# Side-chain replacements in a nanobody against CopZ

The target is the copper chaperone CopZ from Actinomycetes, possibly a single domain of it.

Target sequence: MSTTNLHVQGLTCNHCVMTVTKAVAAVPGVSAVSIDLVPHGTSTVHVDGDEAQAADVTAAITAAGYSVTD

Starting nanobody (VHH), numbered sequentially along the chain: QVQLQESGGGLVQPGGSLRLSCAASGSISYIIGMGWYRQVPGKERELVATIDDDGGTDFADSARGRFTISRGNAKNTVYLQMNNLKPEDTAVYYCWSLVDGSRYRFTWGQGTQVTVSS

Predicted starting complex, target first:
């Protein structure tokens, strides 16, 4: 099992968390998603999945309207 | 740990209806949303429906107008009412939940098969 950690800006509330999580969970190969929320700051999105590509996850988060920093 | 148990799948003819149920159990602090994915083998998952803790709903374009989603009284159960089913709705339907705890955690169950065939 591999884990990808992404730093995401702009998460503030349950709706934002829901939106990002749904987008990430739809990416092929994702087996689990969890988030350490830091409202108005940099939150960490943890993505498990051996076949999940970090680029695909990043694209899903960006398409959902949130910035990914690394 | 949250456990999700789906039920209600089966074989139905085109134009028919099914109601899926999903119950969450285990170490649950607060469920902020529940919903359904579906997946045809060899294809990508499709988000079908979402219901949040305020009662707001969202649906995939393919499901909008035909499916409804609701939560049970205790908010640990979600129902997907599927009407006017079509062959392209054939898939394994997975219940999912998003739980607020030490971190937000997305989980989904083992799935229930829905088959729409004449």
């Amino acid at each position: 099992m591999s884990t990808t950690n992404l730093h995401v800006q702009g998460l503030t509330c349950n709706h934002c968390v829901m939106t990002v999580t749904k987008a990430v969970a739809a990416v092929p190969g994702v087996s689990a998603v969890s988030i350490d929320l830091v409202p108005h700051g940099t939150s960490t999105v943890h993505v498990d999945g051996d076949e999940a590509q970090a680029a695909d996850v990043t694209a899903a988060i960006t398409a959902a309207g949130y910035s990914v920093t690394d | 740990q949250v456990q999700l148990q789906e039920s209600g799948g089966g074989l139905v003819q085109p134009g028919g209806s099914l109601r899926l149920s999903c119950a969450a159990s285990g170490s649950i602090s607060y469920i902020i949303g529940m919903g359904w994915y579906r997946q045809v083998p060899g294809k990508e998952r499709e988000l079908v429906a979402t219901i949040d803790d305020d009662g707001g709903t969202d649906f995939a374009d393919s499901a909008r107008g035909r499916f409804t989603i609701s939560r049970g009284n205790a908010k640990n159960t979600v129902y997907l009412q599927m009407n006017n089913l079509k062959p392209e709705d054939t898939a394994v339907y997975y219940c999912w939940s998003l739980v607020d705890g030490s971190r937000y955690r997305f989980t989904w169950g083992q799935g229930t098969q829905v088959t729409v065939s004449s």

All structures and effects described here are computed predictions, and none rests on measurement.

## Asp52Leu and Trp96Gln

With Asp52Leu and Trp96Gln, the predicted affinity for the target falls. In the starting design, the first incumbent, Asp52 in CDR2 only grazes target Met18, while Trp96 in CDR3 packs against the target's helical residues Met18 and Lys22. The variant has no reliable pose. Losing the broad indole surface is a plausible cause, although the two replacements cannot be separated.

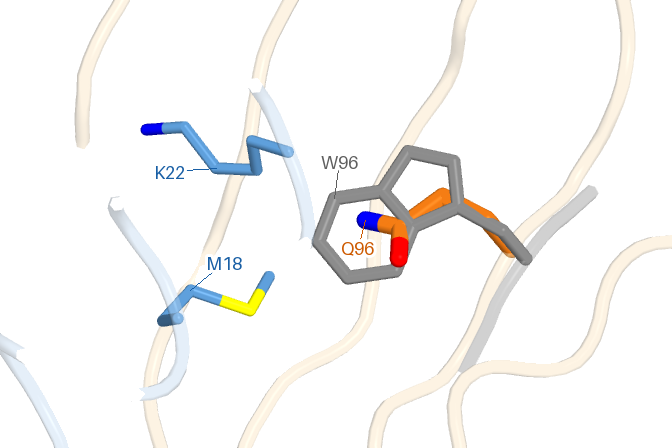
Trp96Gln is shown with target Met18 and Lys22, with the old side chain gray, the new one orange and target residues blue. Each close-up shows one of several predicted models, with close polar atoms joined by dashes; the description keeps to bonds found in a majority of the models.

## Ser102Asn

Against the incumbent, Ser102Asn likely ties on binding. Both small polar side chains only brush target Asp36 from this CDR3 position, and framework Tyr37 loses its packing on target Ala25. Asparagine appears to offer nothing new, and serine stays.

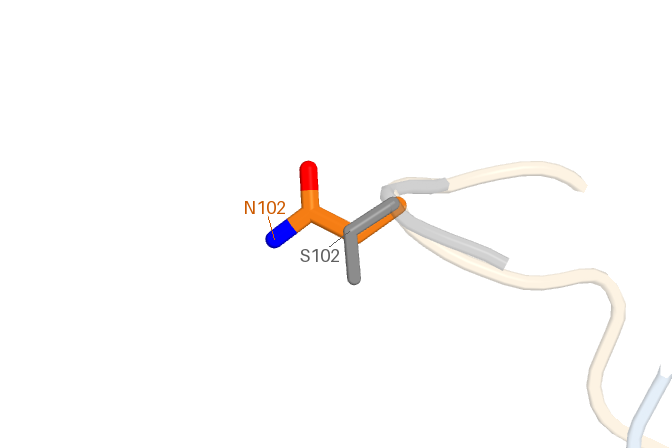
Ser102Asn is shown with no target residue near enough to draw.

## Thr50Glu, Trp96Asp and Tyr104Arg

In the Thr50Glu, Trp96Asp and Tyr104Arg variant, the predicted interaction is greatly weakened. In the incumbent, Thr50 in CDR2 joins Trp96 against target Met18 and Lys22 and hydrogen-bonds to that lysine. Tyr104 in CDR3 hydrogen-bonds to target Asn14, packs on Val17 and Leu37, and pairs its backbone with that of target Ile35. No dependable pose remains, probably because three charges now face largely nonpolar surfaces.

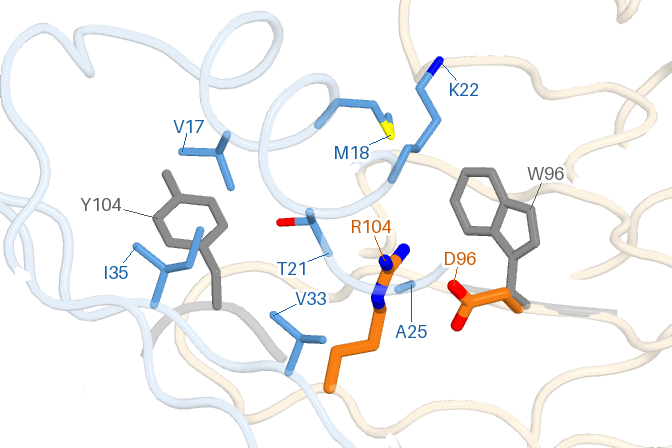
Tyr104Arg and Trp96Asp, laid onto the earlier design's pose, are shown with target Val17, Met18, Thr21, Lys22, Ala25, Val33 and Ile35.

## Arg103Tyr and Tyr104Thr

Arg103Tyr with Tyr104Thr, both in CDR3, is predicted to disfavor binding. Arg103 lies against the target's strand residues Ser34, Asp36 and His46, forming a salt bridge to the aspartate and a hydrogen bond to the histidine. Uncharged tyrosine retains only the Ser34 contact. Thr104 keeps the backbone pairing with target Ile35 and the packing on Val17, but no longer reaches Asn14 or Leu37. Either set of losses could explain the decline.

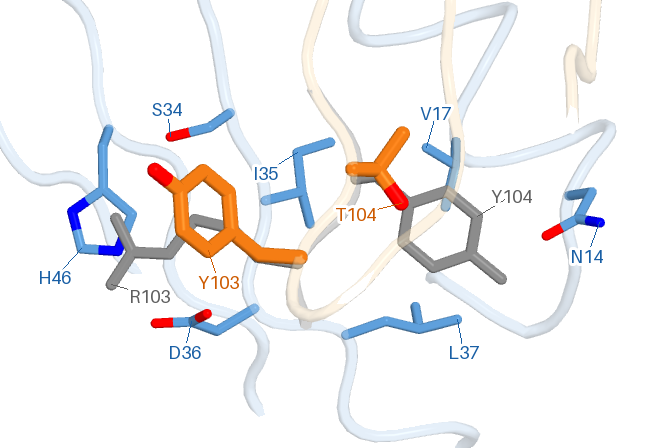
Tyr104Thr and Arg103Tyr are shown with target Asn14, Val17, Ser34, Ile35, Asp36, Leu37 and His46.

## Tyr30Thr and Tyr104Trp

For Tyr30Thr with Tyr104Trp, predicted binding goes down. Tyr30 in CDR1 makes only marginal contact with target Asn14, whereas Tyr104 is closely engaged. The variant cannot be placed with confidence. Tryptophan is bulkier and lacks the tyrosine hydroxyl, so it may fit poorly among target Asn14, Val17 and Leu37, though Tyr30Thr could also contribute.

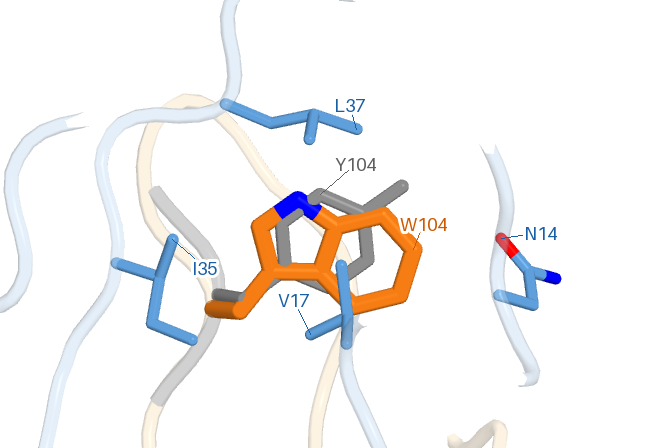
Tyr104Trp is shown with target Asn14, Val17, Ile35 and Leu37.

## Asp52Gly and Leu98Val

The Asp52Gly and Leu98Val variant performs on par with the incumbent in predicted binding. Gly52 gives up the faint contact with target Met18. Leu98 in CDR3 covers target Val17, Met18 and Thr21, while the shorter valine reaches only Met18. Meanwhile, binder Ile32 gains packing on target Val17 and Met18, and binder Asp53 a hydrogen bond to target Asn14, which may compensate. Neither replacement is kept.

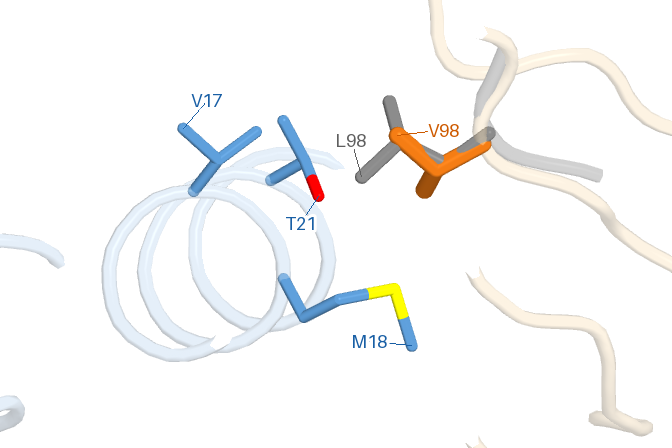
Leu98Val is shown with target Val17, Met18 and Thr21.

## Ile32Val, Arg105His and Phe106Met

With Ile32Val, Arg105His and Phe106Met, the predicted affinity rises. Val32 in CDR1 packs on target Asn14 as isoleucine does, and His105 in CDR3 skims target Val33 and Ser34 as arginine does. Next to it, Met106 preserves the packing on target Thr21 and Ala25 and the backbone pairing with target Val33, but loses phenylalanine's packing on that valine. Binder Tyr104 adds packing on target Asn14.

Flexible methionine may settle more easily between the target's helix and strand, but these small shifts do not identify the cause. All three replacements enter the new incumbent.

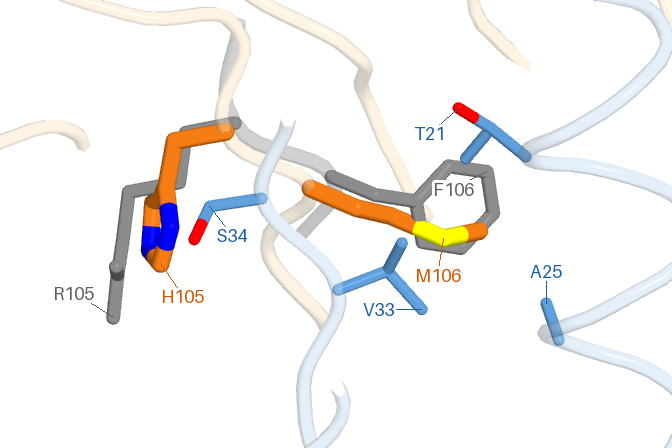
Phe106Met and Arg105His are shown with target Thr21, Ala25, Val33 and Ser34.

## Ile51Val

Against the incumbent, Ile51Val likely ties on binding. Ile51 in CDR2 has no persistent target contact, and valine only grazes target Met18. Binder Trp96 gains packing on target Thr21, but removing one carbon here seems to matter little, and isoleucine stays.

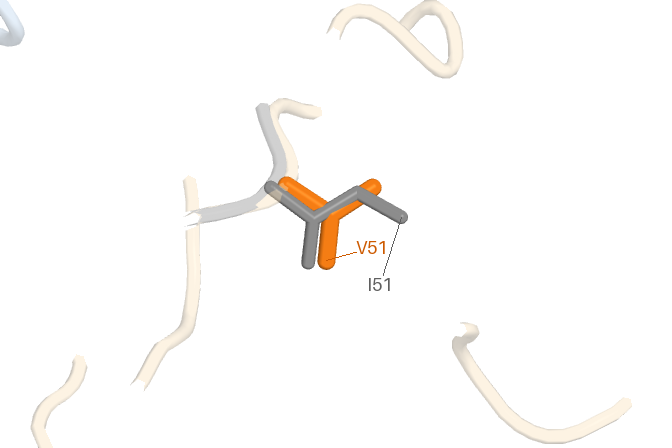
Ile51Val is shown with no target residue within drawing range.

## Asp100Leu

In the Asp100Leu variant, the predicted interaction is strengthened. Both side chains make only glancing contact with target Asn14 from CDR3. Elsewhere, binder Trp96 gains packing on target Thr21, and Met106 on target Ala32. The benefit may come from removing an unpaired charge at the interface rim or from a shift in the loop, since leucine adds no direct contact. This variant becomes the incumbent.

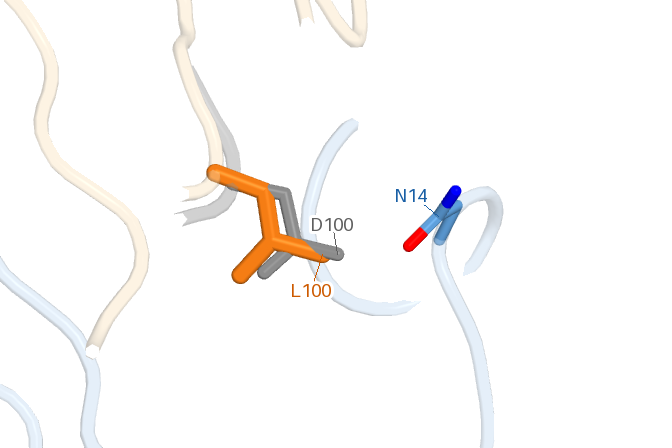
Asp100Leu is shown with target Asn14.

## Tyr30Leu, Leu98Met and Arg103Asp

The combination of Tyr30Leu, Leu98Met and Arg103Asp is predicted to disfavor binding strongly. Leu30 loses the slight contact with target Asn14, and Met98 holds target Met18 and Thr21 but not Val17. Asp103 places a negative charge beside target Asp36, where arginine forms a salt bridge. That repulsion is the likeliest cause, though it is not isolated. Framework Tyr37 and Trp108 also lose packing on target Ala26 and Ala25, respectively.

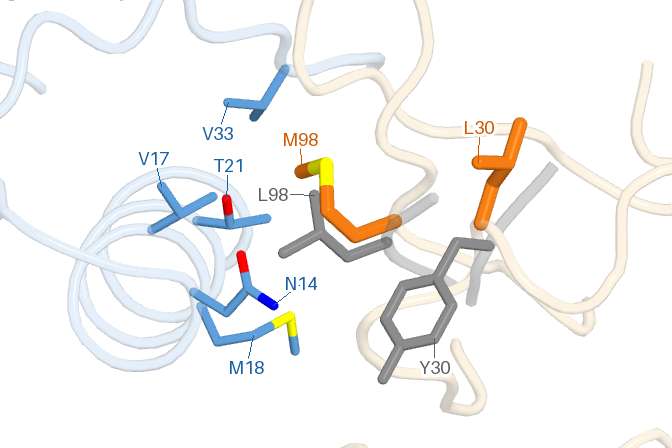
Leu98Met and Tyr30Leu are shown with target Asn14, Val17, Met18, Thr21 and Val33.

## Asp52Glu and Met106Phe

For Asp52Glu with Met106Phe, predicted binding goes down. The longer Glu52 hydrogen-bonds to target His15 and packs on Met18. The restored Phe106 keeps its contacts with target Thr21 and Val33 and trades Ala32 for Ala25. Elsewhere, the salt bridge from binder Asp58 to target Lys22 disappears, as do the Trp96 contact with target Thr21 and the Arg103 hydrogen bond to target His46. These losses apparently outweigh the local gains.

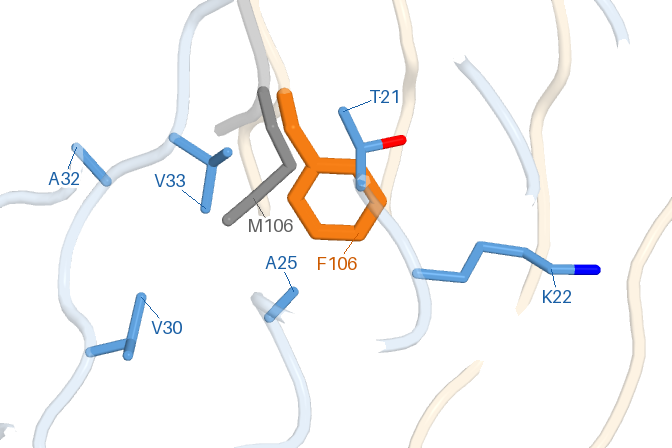
Met106Phe is shown with target Thr21, Lys22, Ala25, Val30, Ala32 and Val33.

## Gly33Lys, Asp53Ser and Leu98Gln

The Gly33Lys, Asp53Ser and Leu98Gln variant performs far worse than the incumbent in predicted binding. Gly33 in CDR1 and Asp53 in CDR2 only brush target Met18 and Asn14, respectively, and the variant yields no trustworthy pose. A long lysine may crowd the target helix, while polar glutamine probably suits the patch at target Val17, Met18 and Thr21 less well than leucine.

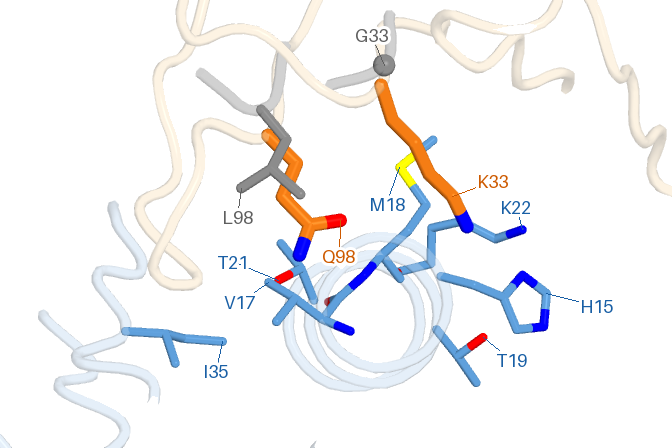
Leu98Gln and Gly33Lys, laid onto the earlier design's pose, are shown with target His15, Val17, Met18, Thr19, Thr21, Lys22 and Ile35.

## Val32Tyr and Trp96Asp

With Val32Tyr and Trp96Asp, the predicted affinity falls sharply. In the incumbent, Val32 rests on target Asn14, and Trp96 spans target Met18, Thr21 and Lys22. The variant's pose is uncertain, as with every variant that puts a smaller polar residue at position 96. This suggests a need for a large nonpolar surface there, although each has other replacements, here a much bulkier residue in CDR1.

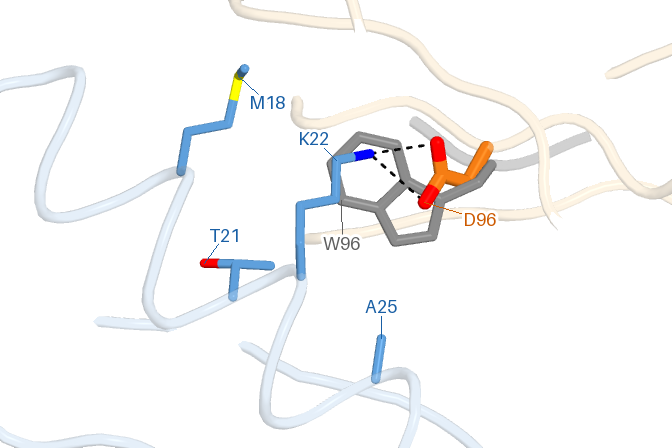
Trp96Asp is shown with target Met18, Thr21, Lys22 and Ala25.

## Leu98Arg and Arg103His

Against the incumbent, Leu98Arg with Arg103His likely loses on binding by a wide margin. No reliable pose emerges. Arginine would bring a charge onto the largely nonpolar patch that Leu98 covers, and the shorter, mostly neutral His103 is unlikely to sustain the salt bridge to target Asp36. Their separate effects are unknown.

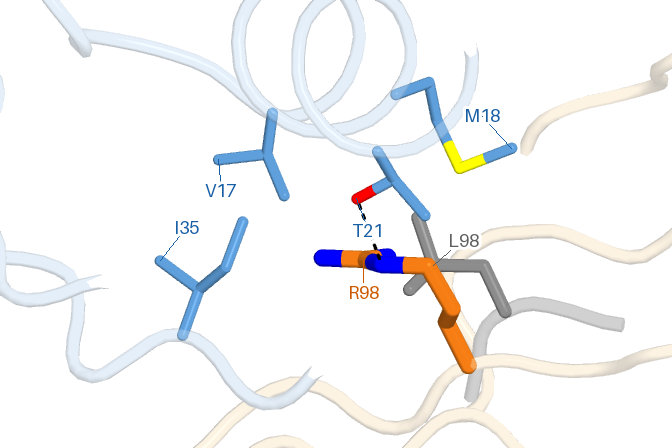
Leu98Arg is shown with target Val17, Met18, Thr21 and Ile35.

## Asp58Glu and Gly101His

In the Asp58Glu and Gly101His variant, the predicted interaction is strengthened. Glu58 in CDR2 keeps the salt bridge to target Lys22, and position 101 in CDR3 has no lasting target contact before or after. Binder Arg103 and Tyr104 lose packing on target Ser34 and Ile35, respectively, so the contacts do not explain the gain. Glutamate may reach the lysine more comfortably, or histidine may restrain the loop. Both are carried forward.

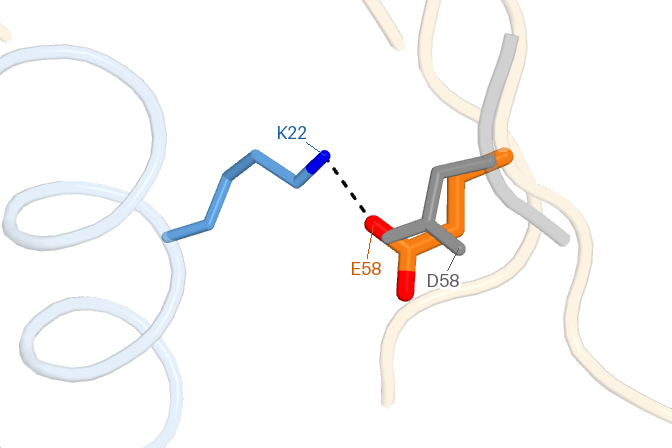
Asp58Glu is shown with target Lys22.

## Asp52Glu

Asp52Glu on its own is predicted to disfavor binding. Glutamate again turns a faint contact with target Met18 into packing and hydrogen-bonds to target His15, and framework Arg45 gains a hydrogen bond to the backbone of target Ala25. However, binder Trp96 loses target Thr21, and Met106 loses its packing on target Ala32 and Val33. The longer side chain may nudge the binder away from these central contacts, so Asp52 stays.

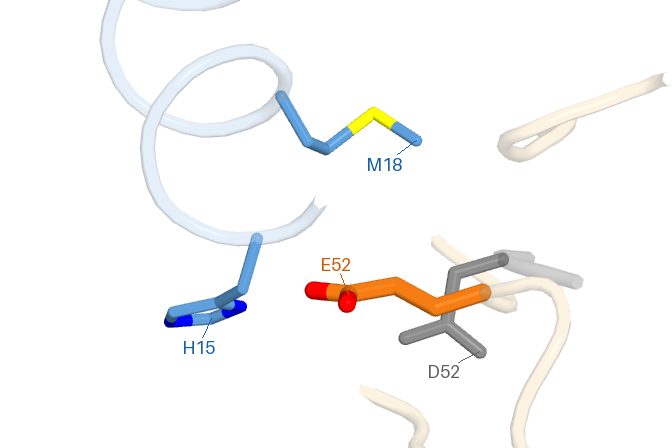
Asp52Glu is shown with target His15 and Met18.

## Tyr30Asp and His105Asn

For Tyr30Asp with His105Asn, predicted binding goes down. Both positions remain peripheral, with Asp30 skimming target Asn14 and Asn105 skimming target Val33 and Ser34. Binder Asp53 gains a hydrogen bond to target Asn14, while framework Tyr37 loses packing on target Ala25 and Trp108 loses its hydrogen bond to the backbone of target Val30. The effect seems indirect and cannot be assigned to either replacement.

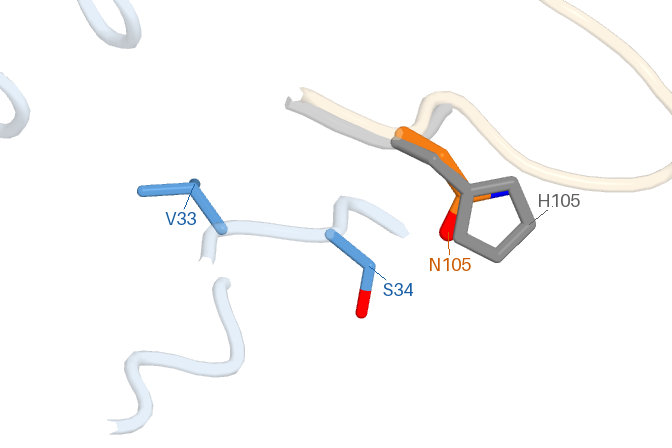
His105Asn is shown with target Val33 and Ser34.

## The final design and the target's preferences

The best design carries Ile32Val, Asp58Glu, Asp100Leu, Gly101His, Arg105His and Phe106Met. It is predicted to bind far better than the starting nanobody, and its interface is modelled with confidence.

Final sequence: QVQLQESGGGLVQPGGSLRLSCAASGSISYIVGMGWYRQVPGKERELVATIDDDGGTEFADSARGRFTISRGNAKNTVYLQMNNLKPEDTAVYYCWSLVLHSRYHMTWGQGTQVTVSS

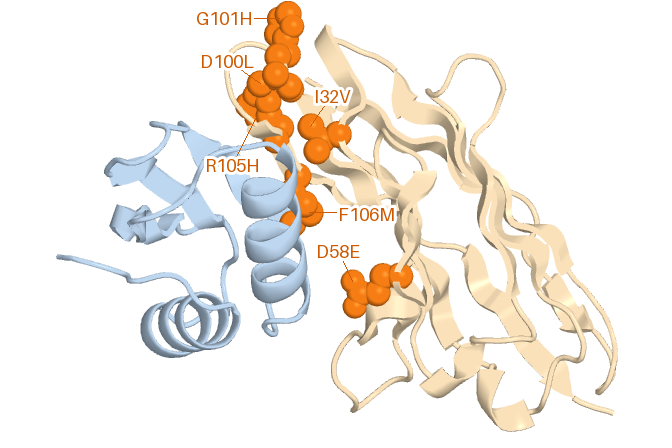
The final complex is shown with the target pale blue, the binder pale orange and the side chains that differ from the start as orange spheres.

Along the target helix, from Val17 to Lys22, the predictions favor nonpolar cover from binder Trp96 and Leu98, with valine tolerated at 98 in one combination. They also favor two charge pairs, binder Glu58 with target Lys22 and binder Arg103 with target Asp36. Binder Thr50 supplies a further hydrogen bond to that lysine.

At the target's strand, the favored design pairs the backbones of Tyr104 and Met106 with target Ile35 and Val33, while their side chains reach across to the helix. Framework Tyr37, Glu44, Arg45 and Trp108, never varied here, hold the target stretch from Lys22 to Ser31. At the rim, leucine is favored over aspartate at binder position 100.

The predictions argue against glutamate at binder position 52. Less directly, because the replacements come in combinations, they argue against polar or charged residues at 96 and 98, an acid at 103, and the loss of Arg103 or Tyr104.